User: My target is the ligand-binding domain of a bacterial AsnC/Lrp transcription regulator. What site does my 64-residue minibinder cover?

Target sequence: MATRAYILIEAAVGKAKPVAEGVANMTFPNARVVSVDAVTGPYDAIALLEGDDLDRVGTAITDGIQQVDGVQRTTTCLVVKLG

Starting binder sequence: GYREDELARRLARRNGSLVSRHPFRFGDEELVFFRFEDRSVYLAAREGDEYTLAAADPDAALAQ

Modelled complex:
């Protein structure tokens, strides 16, 4: 069952666009970056990830997104379905 | 979906008072970030005046 999550990214000053580009170019064997945009507000970029399960999404966050130069913190929101 | 205040009230029943909200655009979607006293974070998708829960803090999502 696929797991989708929005990753809310705080980036170093001036790094929002390079971070969004770095995240967009990442690949993983069991997860993918569906989309990523630099944004305004309390976060600097938001990525939508999709993986085979929560563990694969978590690995993409810790070994992937969090390692991109300029990423300072991430907050994860799992996609939910009501009903 | 729900009107924004109704969705926030439903989430507050489990999470304490709403601390902050921030609307933003992600691609073609309009989303609203909600943060609550228990530190949970939720995202809702906006379509017109209606909001539908789109994502939740992992602890909240797994409890559902």
């Amino acid at each position: 069952m696929a797991t989708r999550a929005y990753i809310l990214i705080e980036a170093a000053v001036g790094k929002a666009k390079p971070v969004a580009e770095g995240v967009a170019n990442m690949t993983f064997p069991n997860a993918r970056v569906v989309s990523v945009d630099a944004v305004t507000g309390p976060y600097d970029a938001i990525a939508l990830l999709e993986g085979d399960d929560l563990d694969r999404v978590g690995t993409a966050i810790t070994d992937g997104i969090q390692q991109v130069d300029g990423v300072q913190r991430t907050t994860t929101c799992l996609v939910v379905k009501l009903g | 979906g729900y009107r924004e205040d109704e969705l926030a009230r439903r989430l507050a029943r489990r999470n304490g008072s709403l601390v902050s909200r921030h609307p933003f655009r992600f691609g073609d979607e309009e989303l609203v970030f909600f943060r609550f006293e228990d530190r949970s974070v939720y995202l809702a998708a906006r379509e017109g005046d209606e909001y539908t829960l789109a994502a939740a803090d992992p602890d909240a999502a797994l409890a559902q």

Expert: The site is a largely hydrophobic sheet face, including target Y6, I46, C77 and L78, bordered by loops carrying P42, Y43 and V80. The binder lays its own sheet across it, with strand 4 forming backbone hydrogen bonds to target L78 and V80. Every structure and outcome here is a prediction, with no measurement behind it.

User: What happens with H22->W and A54->E in the binder?

Expert: This design ranks better than the start and becomes the best design so far. On strand 1, H22 touched only target P42, whereas the larger tryptophan also reaches T40 and G41 and hydrogen-bonds to the T40 backbone. On strand 4, E54 keeps the backbone bond to target V80 and adds a hydrogen bond to Y6. Either substitution could be responsible, and both carry forward.

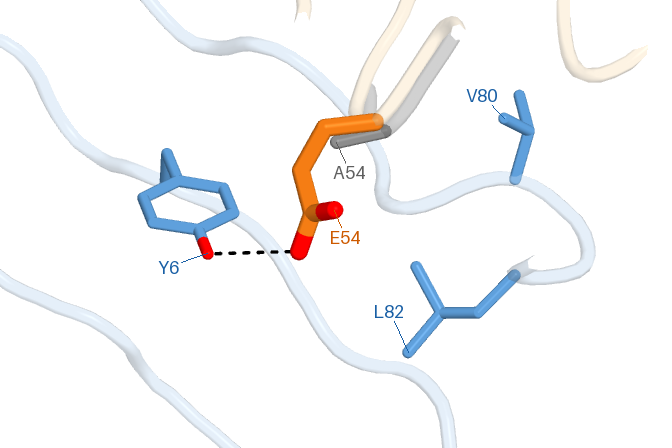
A54->E near target Y6, V80 and L82, with the old side chain gray, the new one orange and target residues blue. These views use one predicted model apiece and draw its polar contacts as dashes; some don't hold up in repeat predictions, and the text doesn't count them.

User: How about E29->M, R35->V and A55->V?

Expert: It ranks far worse and is set aside. On strand 2, E29 and R35 only grazed target Y6 and Y43, while A55 on strand 4 sat against target Y6 and C77. Valine may crowd that spot, but the variant has no reliable bound arrangement to inspect.

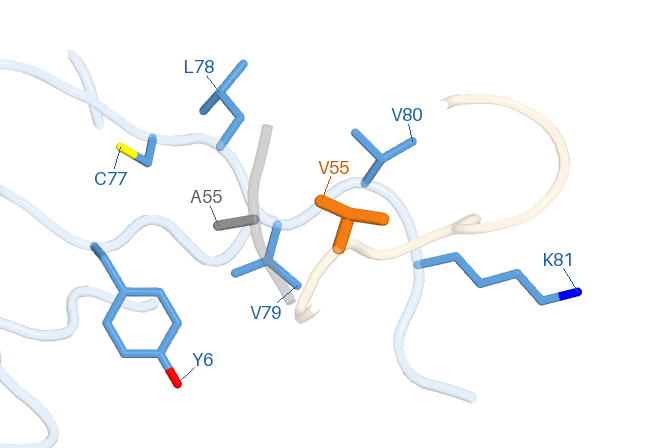
A55->V beside target Y6 and C77 through K81.

User: And L31->S with L62->A?

Expert: A much weaker binder is expected, so neither is kept. L31 on strand 2 rested against target Y6, and L62 on helix 2 against target L54 and L78. Shortening both plausibly removes useful hydrophobic surface, though the new contacts are uncertain.

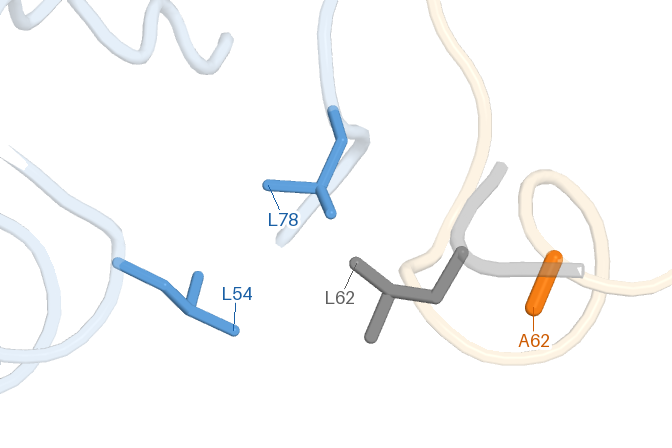
L62->A near target L54 and L78, with the variant laid onto the earlier design's pose.

User: What do W22->H, E54->V and L62->P do?

Expert: Together they rank worse, leaving the best design so far unchanged. Histidine retains target P42 but gives up T40 and G41. Valine preserves the backbone bond to target V80 but loses Y6. Proline, which tends to disrupt helices, lacks the leucine's contacts with target L54 and L78. Any of these losses could contribute.

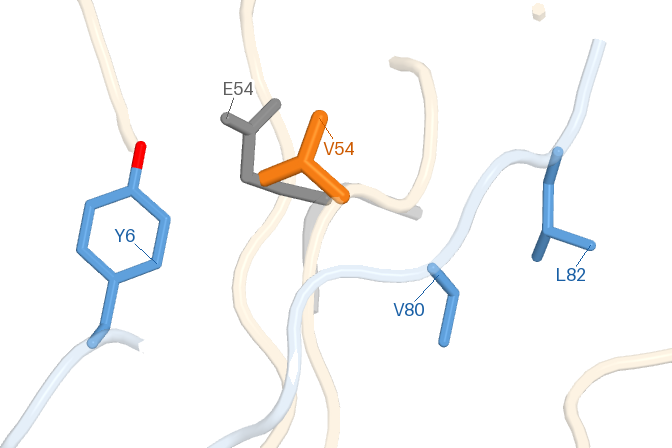
E54->V with target Y6, V80 and L82.

User: What about F33->M, E50->R and E54->A?

Expert: This design ranks far better, and all three substitutions join W22 in the best design so far. On strand 2, M33 keeps the phenylalanine's contact with target Y43 but not L8. Position 50 on strand 4 has no consistent target contact before or after. A54 loses target Y6 while still bonding to the V80 backbone.

Elsewhere, binder W22 trades target T40 for Y43 and I46, binder V41 gains target T75, and contacts with target D37 disappear. Flexible methionine may let the tryptophan settle differently, but no substitution is isolated, and the contacts do not fully explain so large a gain.

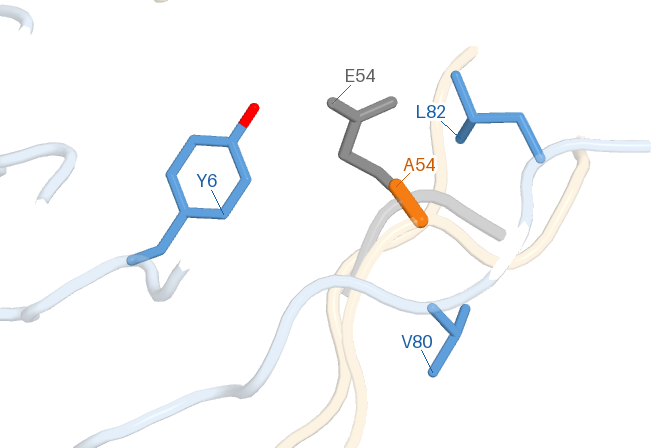
E54->A with target Y6, V80 and L82.

User: How do F24->M, Y42->F and L43->Q fare?

Expert: They rank far worse and are dropped. F24 on strand 1 contacted target I46. On strand 3, Y42 brushed target C77 and L43 lay against target Y6 and C77. The variant cannot be placed reliably, but polar glutamine seems a poor match for that hydrophobic patch.

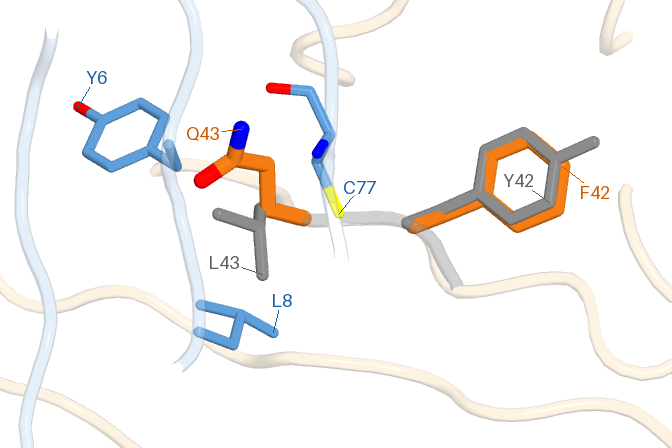
L43->Q and Y42->F near target Y6, L8 and C77, with the variant laid onto the earlier design's pose.

User: Suppose the substitutions are E29->D, A55->G and A56->G?

Expert: That design is expected to be a far weaker binder and is not kept. Binder E29 hydrogen-bonded to target Y6, A55 touched target Y6 and C77, and A56 paired with the target L78 backbone. The new arrangement is uncertain. Aspartate may fall short, and consecutive glycines may loosen the pairing strand.

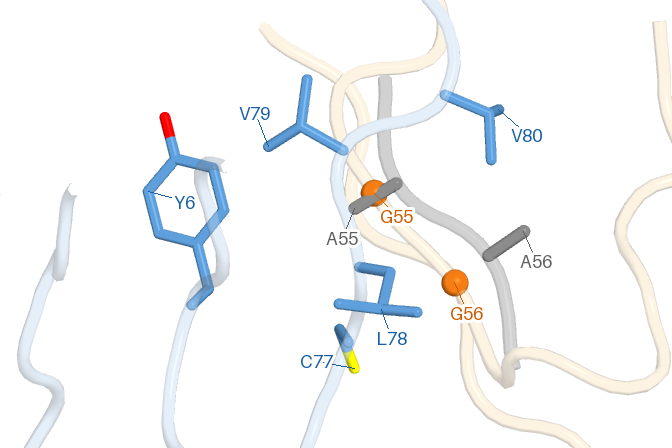
A55->G and A56->G alongside target Y6 and C77 through V80.

User: What comes of F26->L, R35->K and A56->G?

Expert: The ranking is far worse, so none carries forward. On strand 1, leucine keeps most of F26's neighbors but exchanges target L48 for D37. K35, like the arginine, only skims target Y43, and G56 still bonds to target L78. Binder W22, however, loses target V39, Y43 and I46, suggesting a cost beyond the substituted positions.

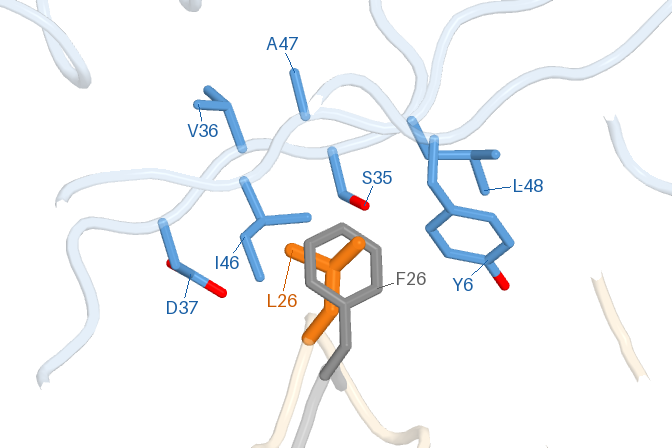
F26->L among target Y6, S35, V36, D37, I46 and L48.

User: And E29->D, L31->Y and M33->W?

Expert: This combination ranks far worse and is discarded. D29 loses the hydrogen bond to target Y6, although Y31 adds one where leucine simply touched it. W33 reaches target P42 as well as Y43. Meanwhile, binder V41 loses target T75, and binder L62 leaves target L54 and L78. The bigger rings may gain local contacts at the expense of the overall fit.

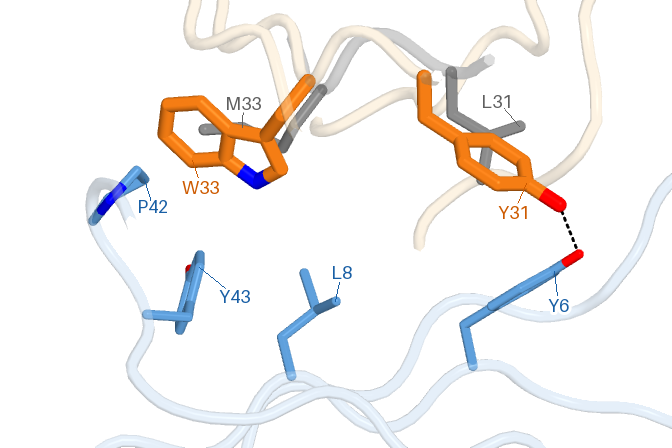
M33->W and L31->Y near target Y6, L8, P42 and Y43.

User: What is predicted for Y42->V with A55->Y?

Expert: A much weaker binder is expected, and the best design so far stands. V42 loses the tyrosine's faint contact with target C77. Where A55 nestled against target Y6 and C77, Y55 only brushes C77, L78 and V80. Binder W22 also loses target V39, Y43 and I46. A ring at position 55 probably does not fit without shifting the binder.

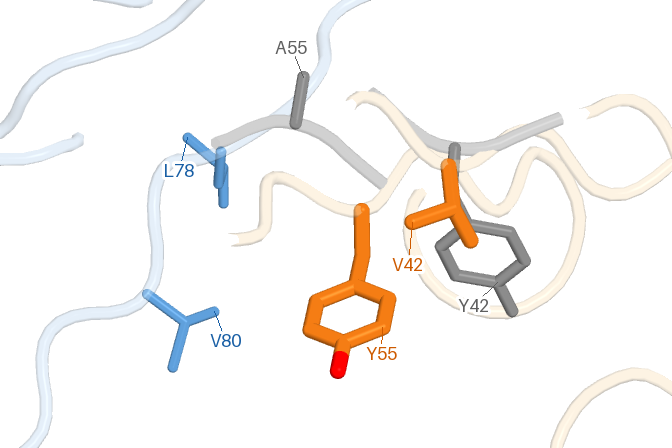
A55->Y and Y42->V near target L78 and V80, with the old binder laid onto the new pose.

User: How about L43->Q, A54->W and L62->S?

Expert: It ranks far worse and is left behind. Binder L43 covered target Y6 and C77, A54 paired with target V80, and L62 met target L54 and L78. No dependable complex emerges, perhaps because two hydrophobic contact residues become polar. The tryptophan's share is unclear.

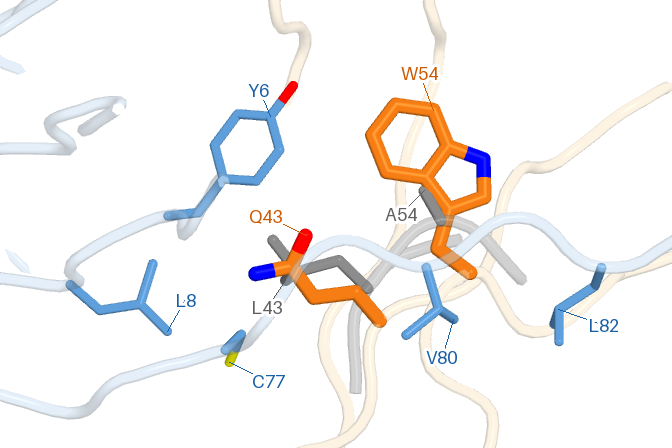
L43->Q and A54->W with target Y6, L8, C77, V80 and L82.

User: What if the binder has F26->R, E29->D and L53->K?

Expert: Predicted binding is far weaker, so these are not adopted. F26 spanned target Y6, S35, V36, I46 and L48, E29 bonded to target Y6, and L53 on strand 4 leaned on target V80. The new contacts are unresolved, but burying positive charges on these largely nonpolar surfaces is likely costly.

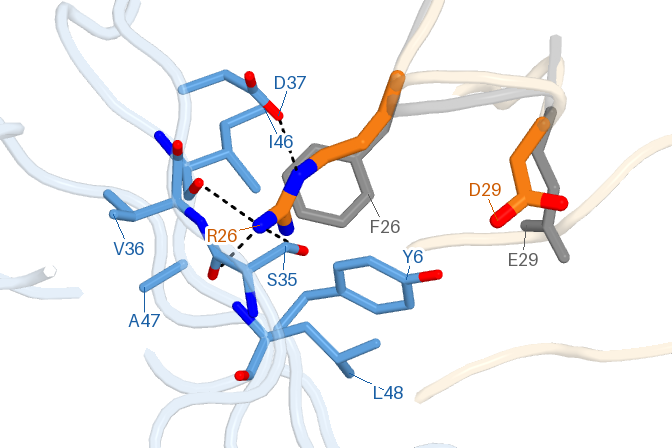
F26->R and E29->D near target Y6, S35, V36, D37, I46 and L48.

User: And L43->M with L53->Y?

Expert: The pair ranks far worse and is dropped. Binder L43 met target Y6 and C77, and binder L53 met target V80. Both replacements retain hydrophobic character, yet the binder's placement becomes uncertain. Leucine's shape may matter at one or both positions.

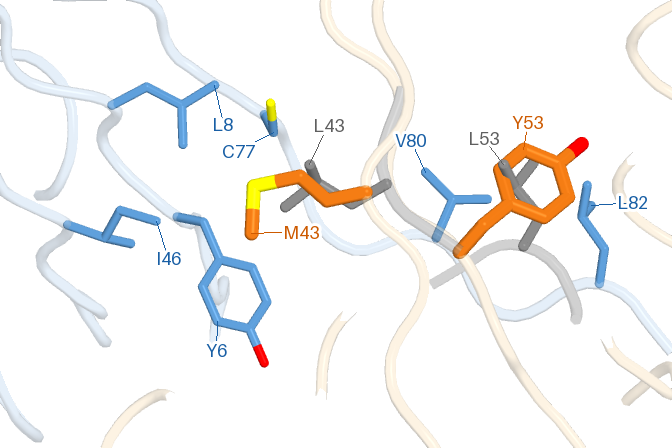
L43->M and L53->Y among target Y6, L8, I46, C77, V80 and L82.

User: What do L31->F and A54->W give?

Expert: They give a design that ranks far worse, so neither stays. F31 touches target Y6 as leucine did, and W54 adds a Y6 contact while keeping the backbone bond to target V80. However, binder V41, P58 and A61 lose target T75, T76 and L78, respectively. Extra bulk around target Y6 may lift the binder away from that strand.

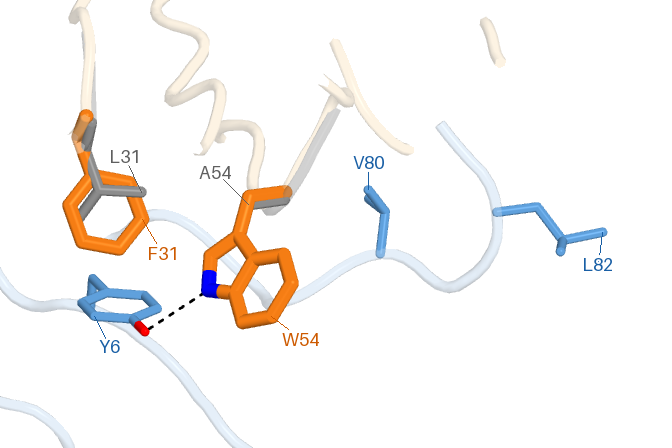
A54->W and L31->F beside target Y6, V80 and L82.

User: How does a design with V41->R, A55->I and A61->I compare?

Expert: It is expected to be a much weaker binder and is set aside. V41 on strand 3 contacted target T75 and C77, A55 contacted target Y6 and C77, and A61 on helix 2 contacted target L78. All three replacements are larger, so crowding is plausible, though there is no trustworthy bound structure to confirm it.

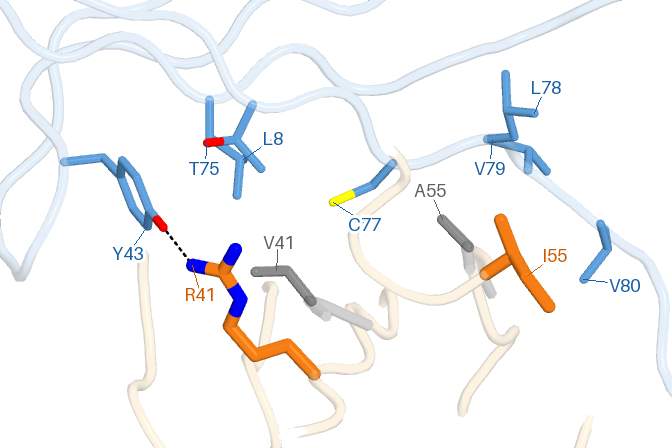
A55->I and V41->R near target L8, Y43, T75 and C77 through V80.

User: What about L31->E, L53->A and A61->L?

Expert: This ranks far worse than the best design so far. The original residues touched target Y6, V80 and L78, respectively. Their replacements add charge, remove hydrophobic surface and add bulk. With the new placement uncertain, these effects cannot be separated.

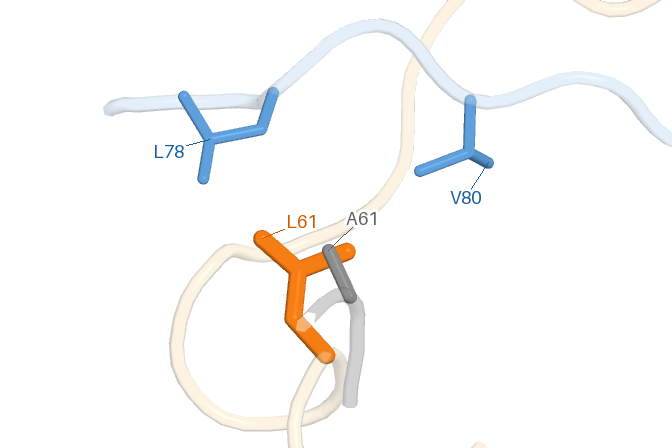
A61->L beside target L78 and V80.

User: Which design is best overall, and what does this target want from a binder?

Expert: The best carries H22->W, F33->M and E50->R, with position 54 back at alanine. It ranks far better than the start, and its interface is predicted with confidence.

Final binder sequence: GYREDELARRLARRNGSLVSRWPFRFGDEELVMFRFEDRSVYLAAREGDRYTLAAADPDAALAQ

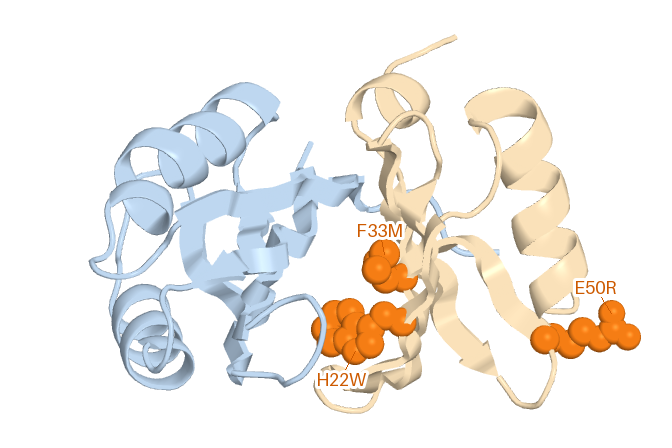
The whole final complex, with the target pale blue, the binder pale orange and side chains that differ from the start as orange spheres.

The predictions favor a closely fitting hydrophobic sheet, although every design changed several residues, so individual preferences are inferred. On binder strand 1, they favor aromatics: W22 against the target loop around P42 and Y43, F24 on target I46, and F26 reaching target Y6 and L48. Binder L31 and L43 supply medium aliphatic side chains around target Y6, E29 is long enough to hydrogen-bond to it, and flexible M33 meets target Y43.

Along the target stretch from T75 to V80, they favor compact binder V41, leucine at 53, and alanines at 54 to 56, where the backbones pair. Binder P58, A61 and L62 then cover target L78 from helix 2.

The predictions disfavor combinations that put polar or charged groups at the hydrophobic contacts, bulk at binder position 55, rings at 31, or glycine in the pairing strand. An added hydrogen bond or larger ring seems to offer little when the rest of the interface loses its fit.